# A minibinder for a MafI family immunity protein

Let's begin with a phenylalanine, a lone aromatic ring on a helical surface crowded with acidic side chains. It belongs to our target, a MafI family immunity protein from Cyanobacteriota.

Here is the target sequence: MSGAKQMFDYKVIESKLHQVINIVKPQLSETQIEFIVSDIHAGEWNLALETLCDILIEEEISIDLKSYELLQEVGNILNMERQTWEMLKVQVTPLYR

And here is our starting minibinder, 83 residues long: MSERYLRWKREELERARALLSRFYPPEVLDRVADNAEDIREGEEILARNPPELLEGERAEVRRAARRYVRLAHMFRRRAERAR

Folding the sequences together gives this model.
């Protein structure tokens, strides 16, 4: 358990990415979804995360805290630069009153 | 801030183009930028102009190509919205 880090958590990465995609899907075009899903199927998870985050930022799509946390978790697993997803923090809708 | 994010993305675009310029003629990369309203058209332009690549270069060039096309599209859309 302790010896192997999450070096091959690709199912976890794919699951988290698909969860976010399913949440934001009504706000995305079919073409945008196709590019992200194609990246995932090709094992290009860094590209998938970058593209999804870029689209959400550029289209000014508000997301819930769960989606932001999922994107952050994927970015951390992939050891990507924090600025890949961090700008989305300003686009998280308030959850709690 | 929005300005810091745009600067970072501009730098990323420039890095992707710089990498690709070692493999694609500048006129091919300019055509991608000129047709940036459609990501699929940008991808088609690059596919019609395949470079000769060493085994170790294929993945890196493919990723840079995808980033260049997608970032060029992003900046085209921003320019159109600024009107």
């Amino acid at each position: 358990m302790s010896g192997a880090k999450q070096m091959f958590d690709y199912k976890v990465i794919e699951s988290k990415l698909h969860q976010v995609i399913n949440i934001v899907k009504p706000q995305l075009s079919e073409t945008q979804i196709e590019f992200i899903v194609s990246d995932i199927h090709a094992g290009e998870w860094n590209l998938a995360l970058e593209t999804l985050c870029d689209i959400l930022i550029e289209e000014e799509i508000s997301i819930d805290l769960k989606s932001y946390e999922l994107l952050q978790e994927v970015g951390n697993i992939l050891n990507m630069e924090r600025q890949t997803w961090e700008m989305l923090k300003v686009q998280v809708t308030p959850l709690y009153r | 801030m929005s300005e810091r994010y745009l600067r970072w993305k501009r730098e990323e675009l420039e890095r992707a183009r710089a990498l690709l310029s070692r493999f694609y003629p500048p006129e091919v990369l300019d055509r991608v930028a000129d047709n940036a309203e459609d990501i699929r058209e940008g991808e088609e332009i690059l596919a019609r102009n395949p470079p000769e690549l060493l085994e170790g270069e294929r993945a890196e060039v493919r990723r840079a190509a995808r980033r260049y096309v997608r970032l060029a599209h992003m900046f085209r859309r921003r320019a159109e919205r600024a009107r």

Every structure here is computed, and every binding outcome is inferred from those structures rather than measured.

That ring is the target's F35. The binder's fourth helix lies across the site, flanked by its first and third. We compare each mutant with the best design so far, which I'll call the template.

## The edges of the site

Our first mutant pairs R40→T with R63→Y. On helix 3, R40 hydrogen-bonds to target T31 and forms a salt bridge with E34; on helix 4, R63 rests against target E44. With these swaps, the complex is predicted to form less readily. T40 has no steady partner, while Y63 reaches target L47 and E50. Lost R40 contacts may be responsible, but we cannot separate the swaps.

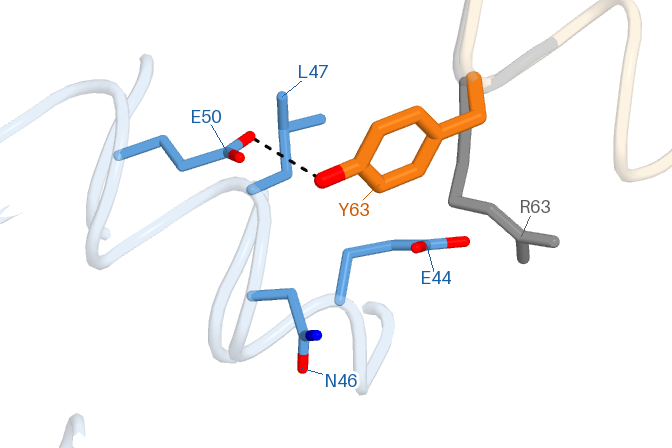
R63→Y, with the old side chain gray, the new one orange, and target E44, N46, L47 and E50 blue. These views use one predicted model apiece and draw its polar contacts as dashes; a bond that most other predictions lack is treated as absent in the text.

Next, R81→E replaces a helix 4 arginine that pairs with target E58. Set against the template, its predicted binding is inferior. The salt bridge disappears, and an acid probably suits this acidic neighborhood poorly.

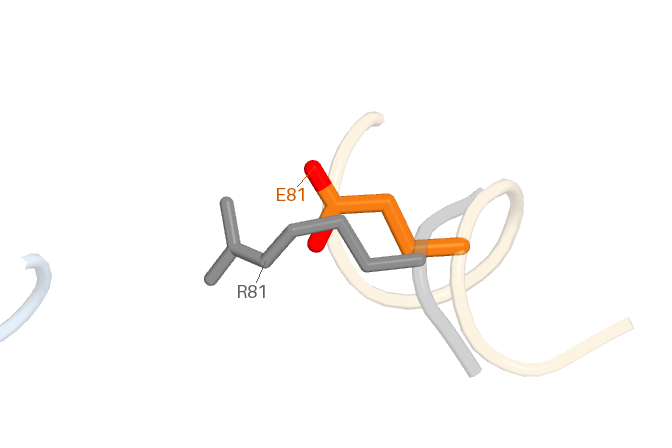
R81→E, with the old binder laid onto the new pose.

Now take R40→E alone, changing the partner of target T31 and E34. In its presence, modelled binding appears diminished. The glutamate holds neither residue, plausibly because E34 repels it.

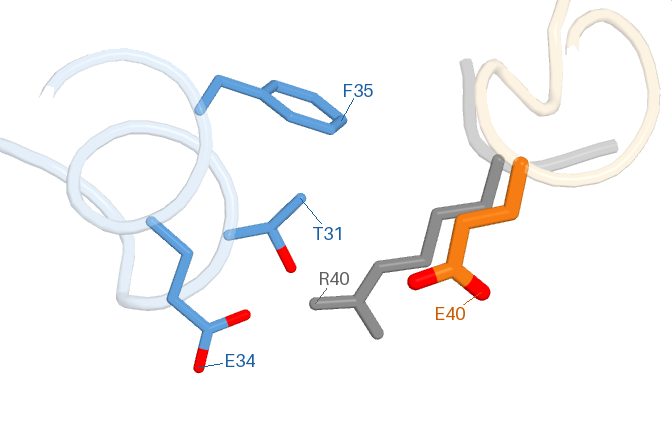
R40→E beside target T31, E34 and F35.

M1→V changes the binder's N-terminal loop, where methionine grazes target M87. This mutant behaves as an improved binder in the prediction and becomes the template. Valine only brushes target I57 and M87, so the contacts don't explain the gain.

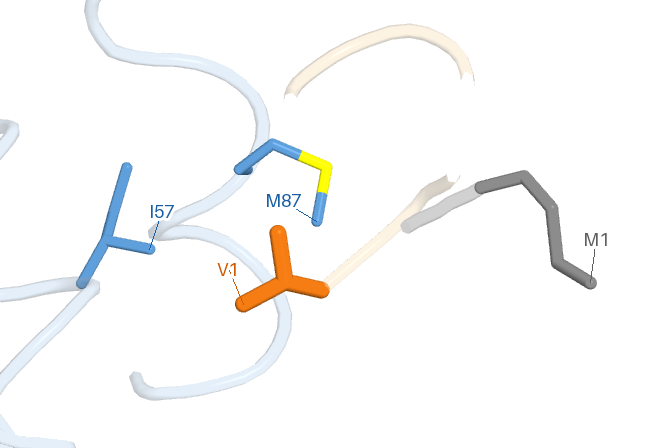
M1→V near target I57 and M87, with the old binder laid onto the new pose.

## Around the target's phenylalanine

R70→E sits midway along helix 4, where arginine touches target F35, hydrogen-bonds to T51 and pairs with D39. The predicted effect is strongly unfavorable. Glutamate keeps T51 but loses F35 and D39, and it likely pays for bringing negative charge among the target's acids.

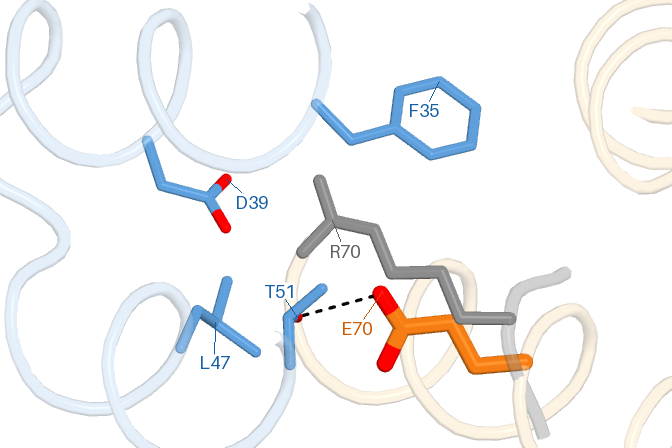
R70→E among target F35, D39, L47 and T51.

E43→L replaces a helix 3 glutamate lying against target F35. The computed verdict is a large loss. Leucine finds no steady contact, the pose shifts, and binder Y5 leaves target D54, I57 and M87. Perhaps the glutamate helps position the binder's helices, though the contacts don't establish that.

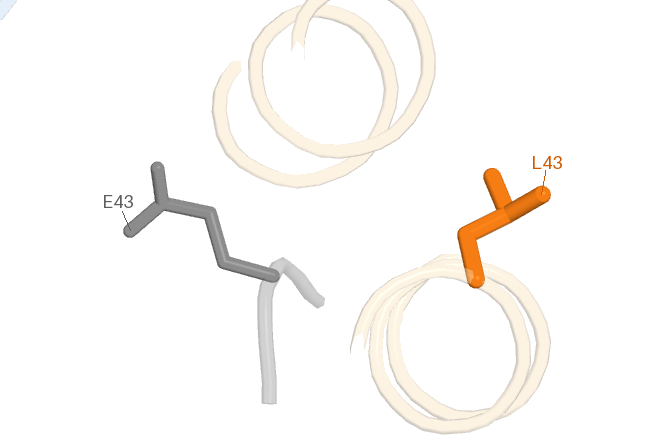
E43→L, with the old binder laid onto the new pose.

Consider R66→Q on helix 4, where arginine pairs with target D39, hydrogen-bonds to S38 and leans on L47. With this swap, the complex is expected to form less readily. Glutamine retains only L47, suggesting that charge and reach both matter.

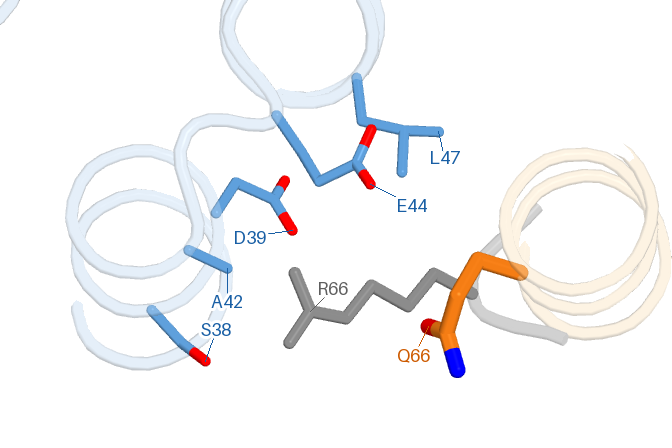
R66→Q with target S38, D39, A42, E44 and L47.

We return to R40→E, now on the V1 template, where R40 still meets target T31 and E34. Against this template, computed binding is far inferior. Glutamate merely skims T31, and binder R66 loses its hydrogen bond to target S38. Charge repulsion is again a reasonable reading.

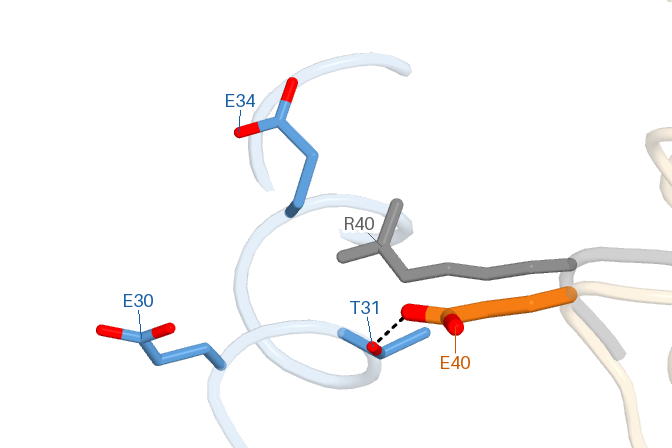
R40→E beside target E30, T31 and E34.

What about R40→Y, facing those same target residues? Modelled binding appears essentially unaffected, and the template keeps its arginine. Tyrosine lies against both T31 and E34, so a broad contact surface can apparently stand in for the polar bonds.

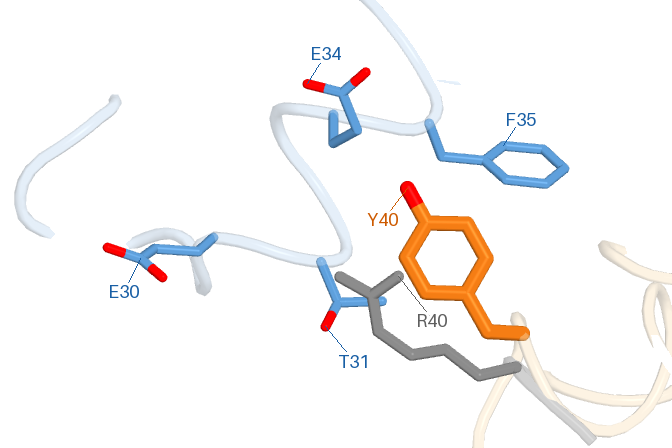
R40→Y beside target E30, T31, E34 and F35.

The next mutant combines V1→M with E43→L. V1 lightly touches target I57 and M87, and E43 sits against target F35. It behaves as a severely compromised binder in the prediction. Methionine grazes target E86, leucine has no steady partner, and the pose shifts, again dislodging binder Y5. E43→L did much the same alone, so it is the likely main cause.

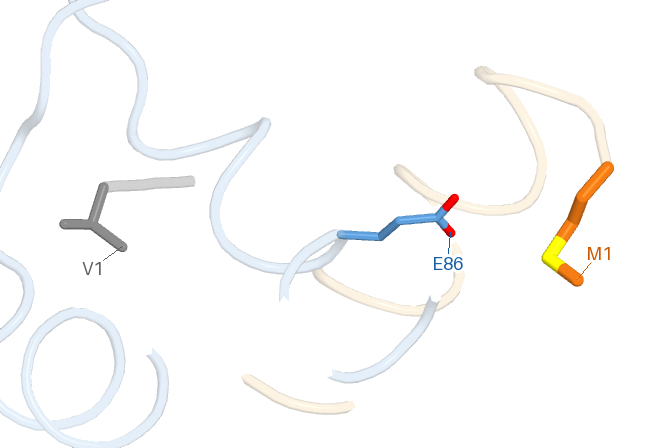
V1→M near target E86, with the old binder laid onto the new pose.

## The acidic stretch from E44 to D54

R63→M replaces an arginine that, in this template, touches target L47 and forms a salt bridge with E44. The predicted effect is strongly unfavorable. Methionine still touches E44 but loses the bridge and L47, and binder E43 and R66 also shed contacts. The arginine may help seat its neighbors.

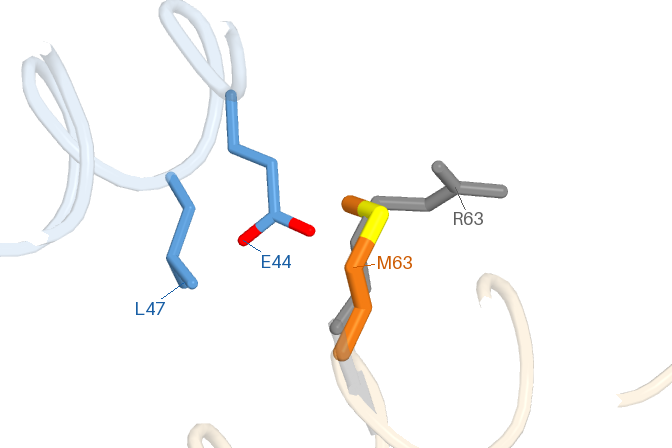
R63→M beside target E44 and L47.

Now we pair K9→H with R40→P. On helix 1, K9 forms a salt bridge with target D54, while R40 holds target T31 and E34. The computed verdict is a large loss. No reliable pose emerges, so we have no new contacts to read. Histidine is mostly uncharged and proline disrupts helices; either could contribute.

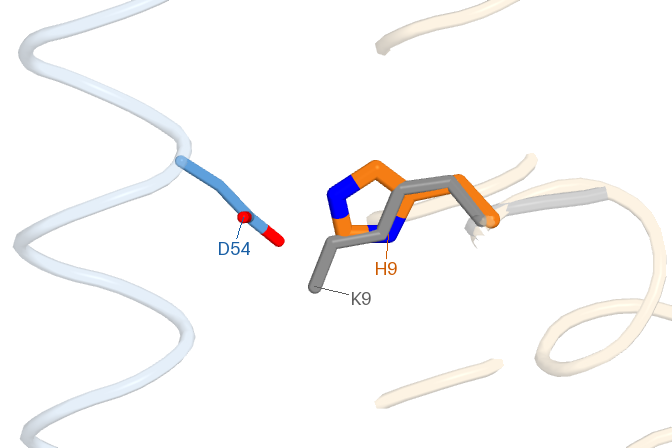
K9→H near target D54, with the mutant laid onto the earlier design's pose.

K9→M changes only that partner of target D54. With this swap, the complex is predicted to form far less readily. Again the binder cannot be placed with confidence. Methionine has roughly lysine's length, which points to the missing charge as the likely problem.

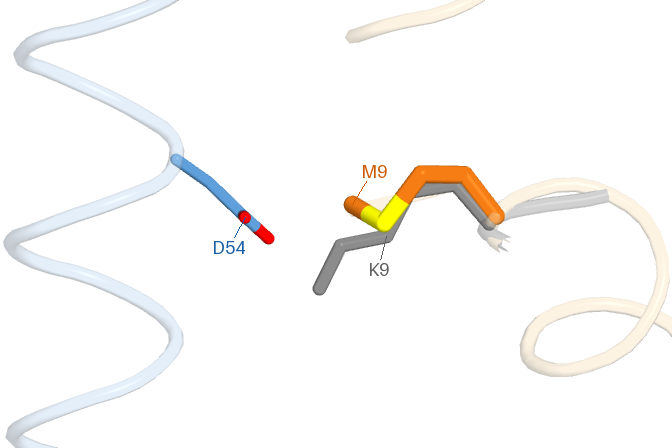
K9→M near target D54, with the mutant laid onto the earlier design's pose.

## Across the site from F35 to E59

I39→L comes together with R77→K. On helix 3, I39 touches target F35; on helix 4, R77 pairs with target E59. Set against the template, predicted binding is superior, and both swaps carry forward. Leucine reaches target T31 as well as F35, binder V69 joins it at the ring, and lysine has no steady partner. Better packing may outweigh the lost bridge, but neither swap is tested alone.

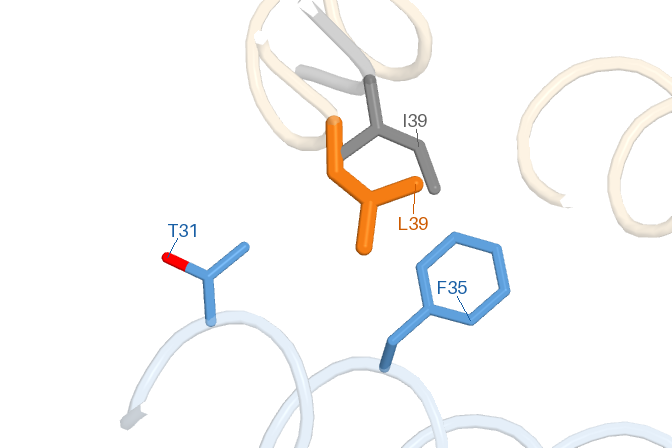
I39→L beside target T31 and F35.

Next is R70→F. In this template, the arginine touches target F35, hydrogen-bonds to T51 and pairs with E50 and D54. With phenylalanine present, modelled binding appears greatly enhanced, and this becomes the template. The new ring nestles against target F35, T51, D54 and I55, while binder V1 gains contacts with target E58 and E60. This spot probably offers enough nonpolar surface to reward a ring over arginine, while the surrounding acids disfavor glutamate.

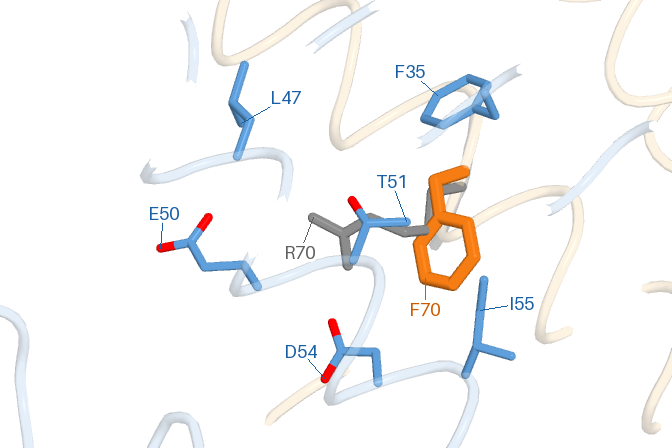
R70→F among target F35, L47, E50, T51, D54 and I55.

On helix 4 again, we combine R67→E with L71→F. R67 touches target L47, hydrogen-bonds to T51 and pairs with E50 and D54; L71 just brushes D54. This mutant behaves as a compromised binder in the prediction. E67 keeps L47 but sits near the like charge of E50, F71 only skims E50 and D54, and binder V1 loses its new contacts. Repulsion is plausible, although the swaps aren't separated.

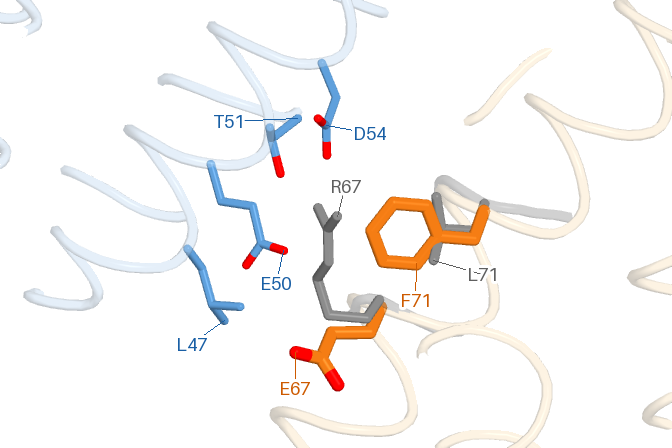
R67→E and L71→F with target L47, E50, T51 and D54.

## The whole interface

Our best design carries M1→V, I39→L, R70→F and R77→K. Its predicted binding is far better than the starting design's, and its interface is modelled with confidence.

Here is its sequence: VSERYLRWKREELERARALLSRFYPPEVLDRVADNAEDLREGEEILARNPPELLEGERAEVRRAARRYVFLAHMFRKRAERAR

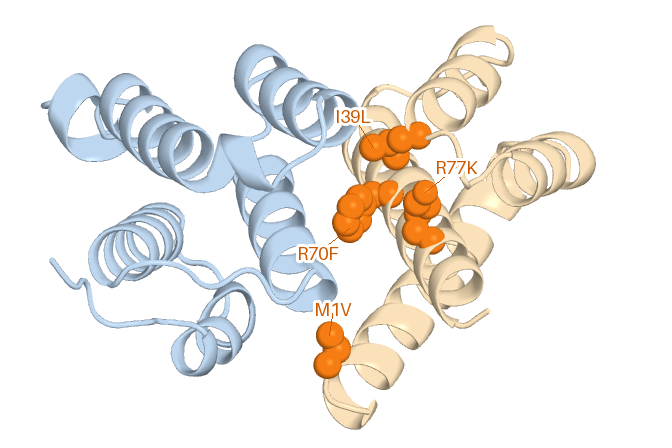
The final complex, with the target pale blue, the binder pale orange and side chains that differ from the start as orange spheres.

So what does this target want? The predictions favor a nonpolar center with positive charge around it. At the center, an aromatic ring at binder position 70 meets target F35 and I55, and an aliphatic side chain at 39 also touches F35. Nearby, binder K9, R63, R66 and R67 answer target D39, E50 and D54, and farther out R81 pairs with target E58.

At the edges, the predictions prefer valine to methionine at binder position 1, near where Y5 rests on target I57 and M87. Position 40 accepts arginine or tyrosine, both large enough to reach target T31 and E34.

They disfavor glutamate at binder positions 40, 70 and 81, and possibly 67, along with the neutral replacements tried at 9, 63 and 66. And don't assume that every neighbor of the target's ring should be hydrophobic: at binder position 43, the predictions strongly favor glutamate over leucine.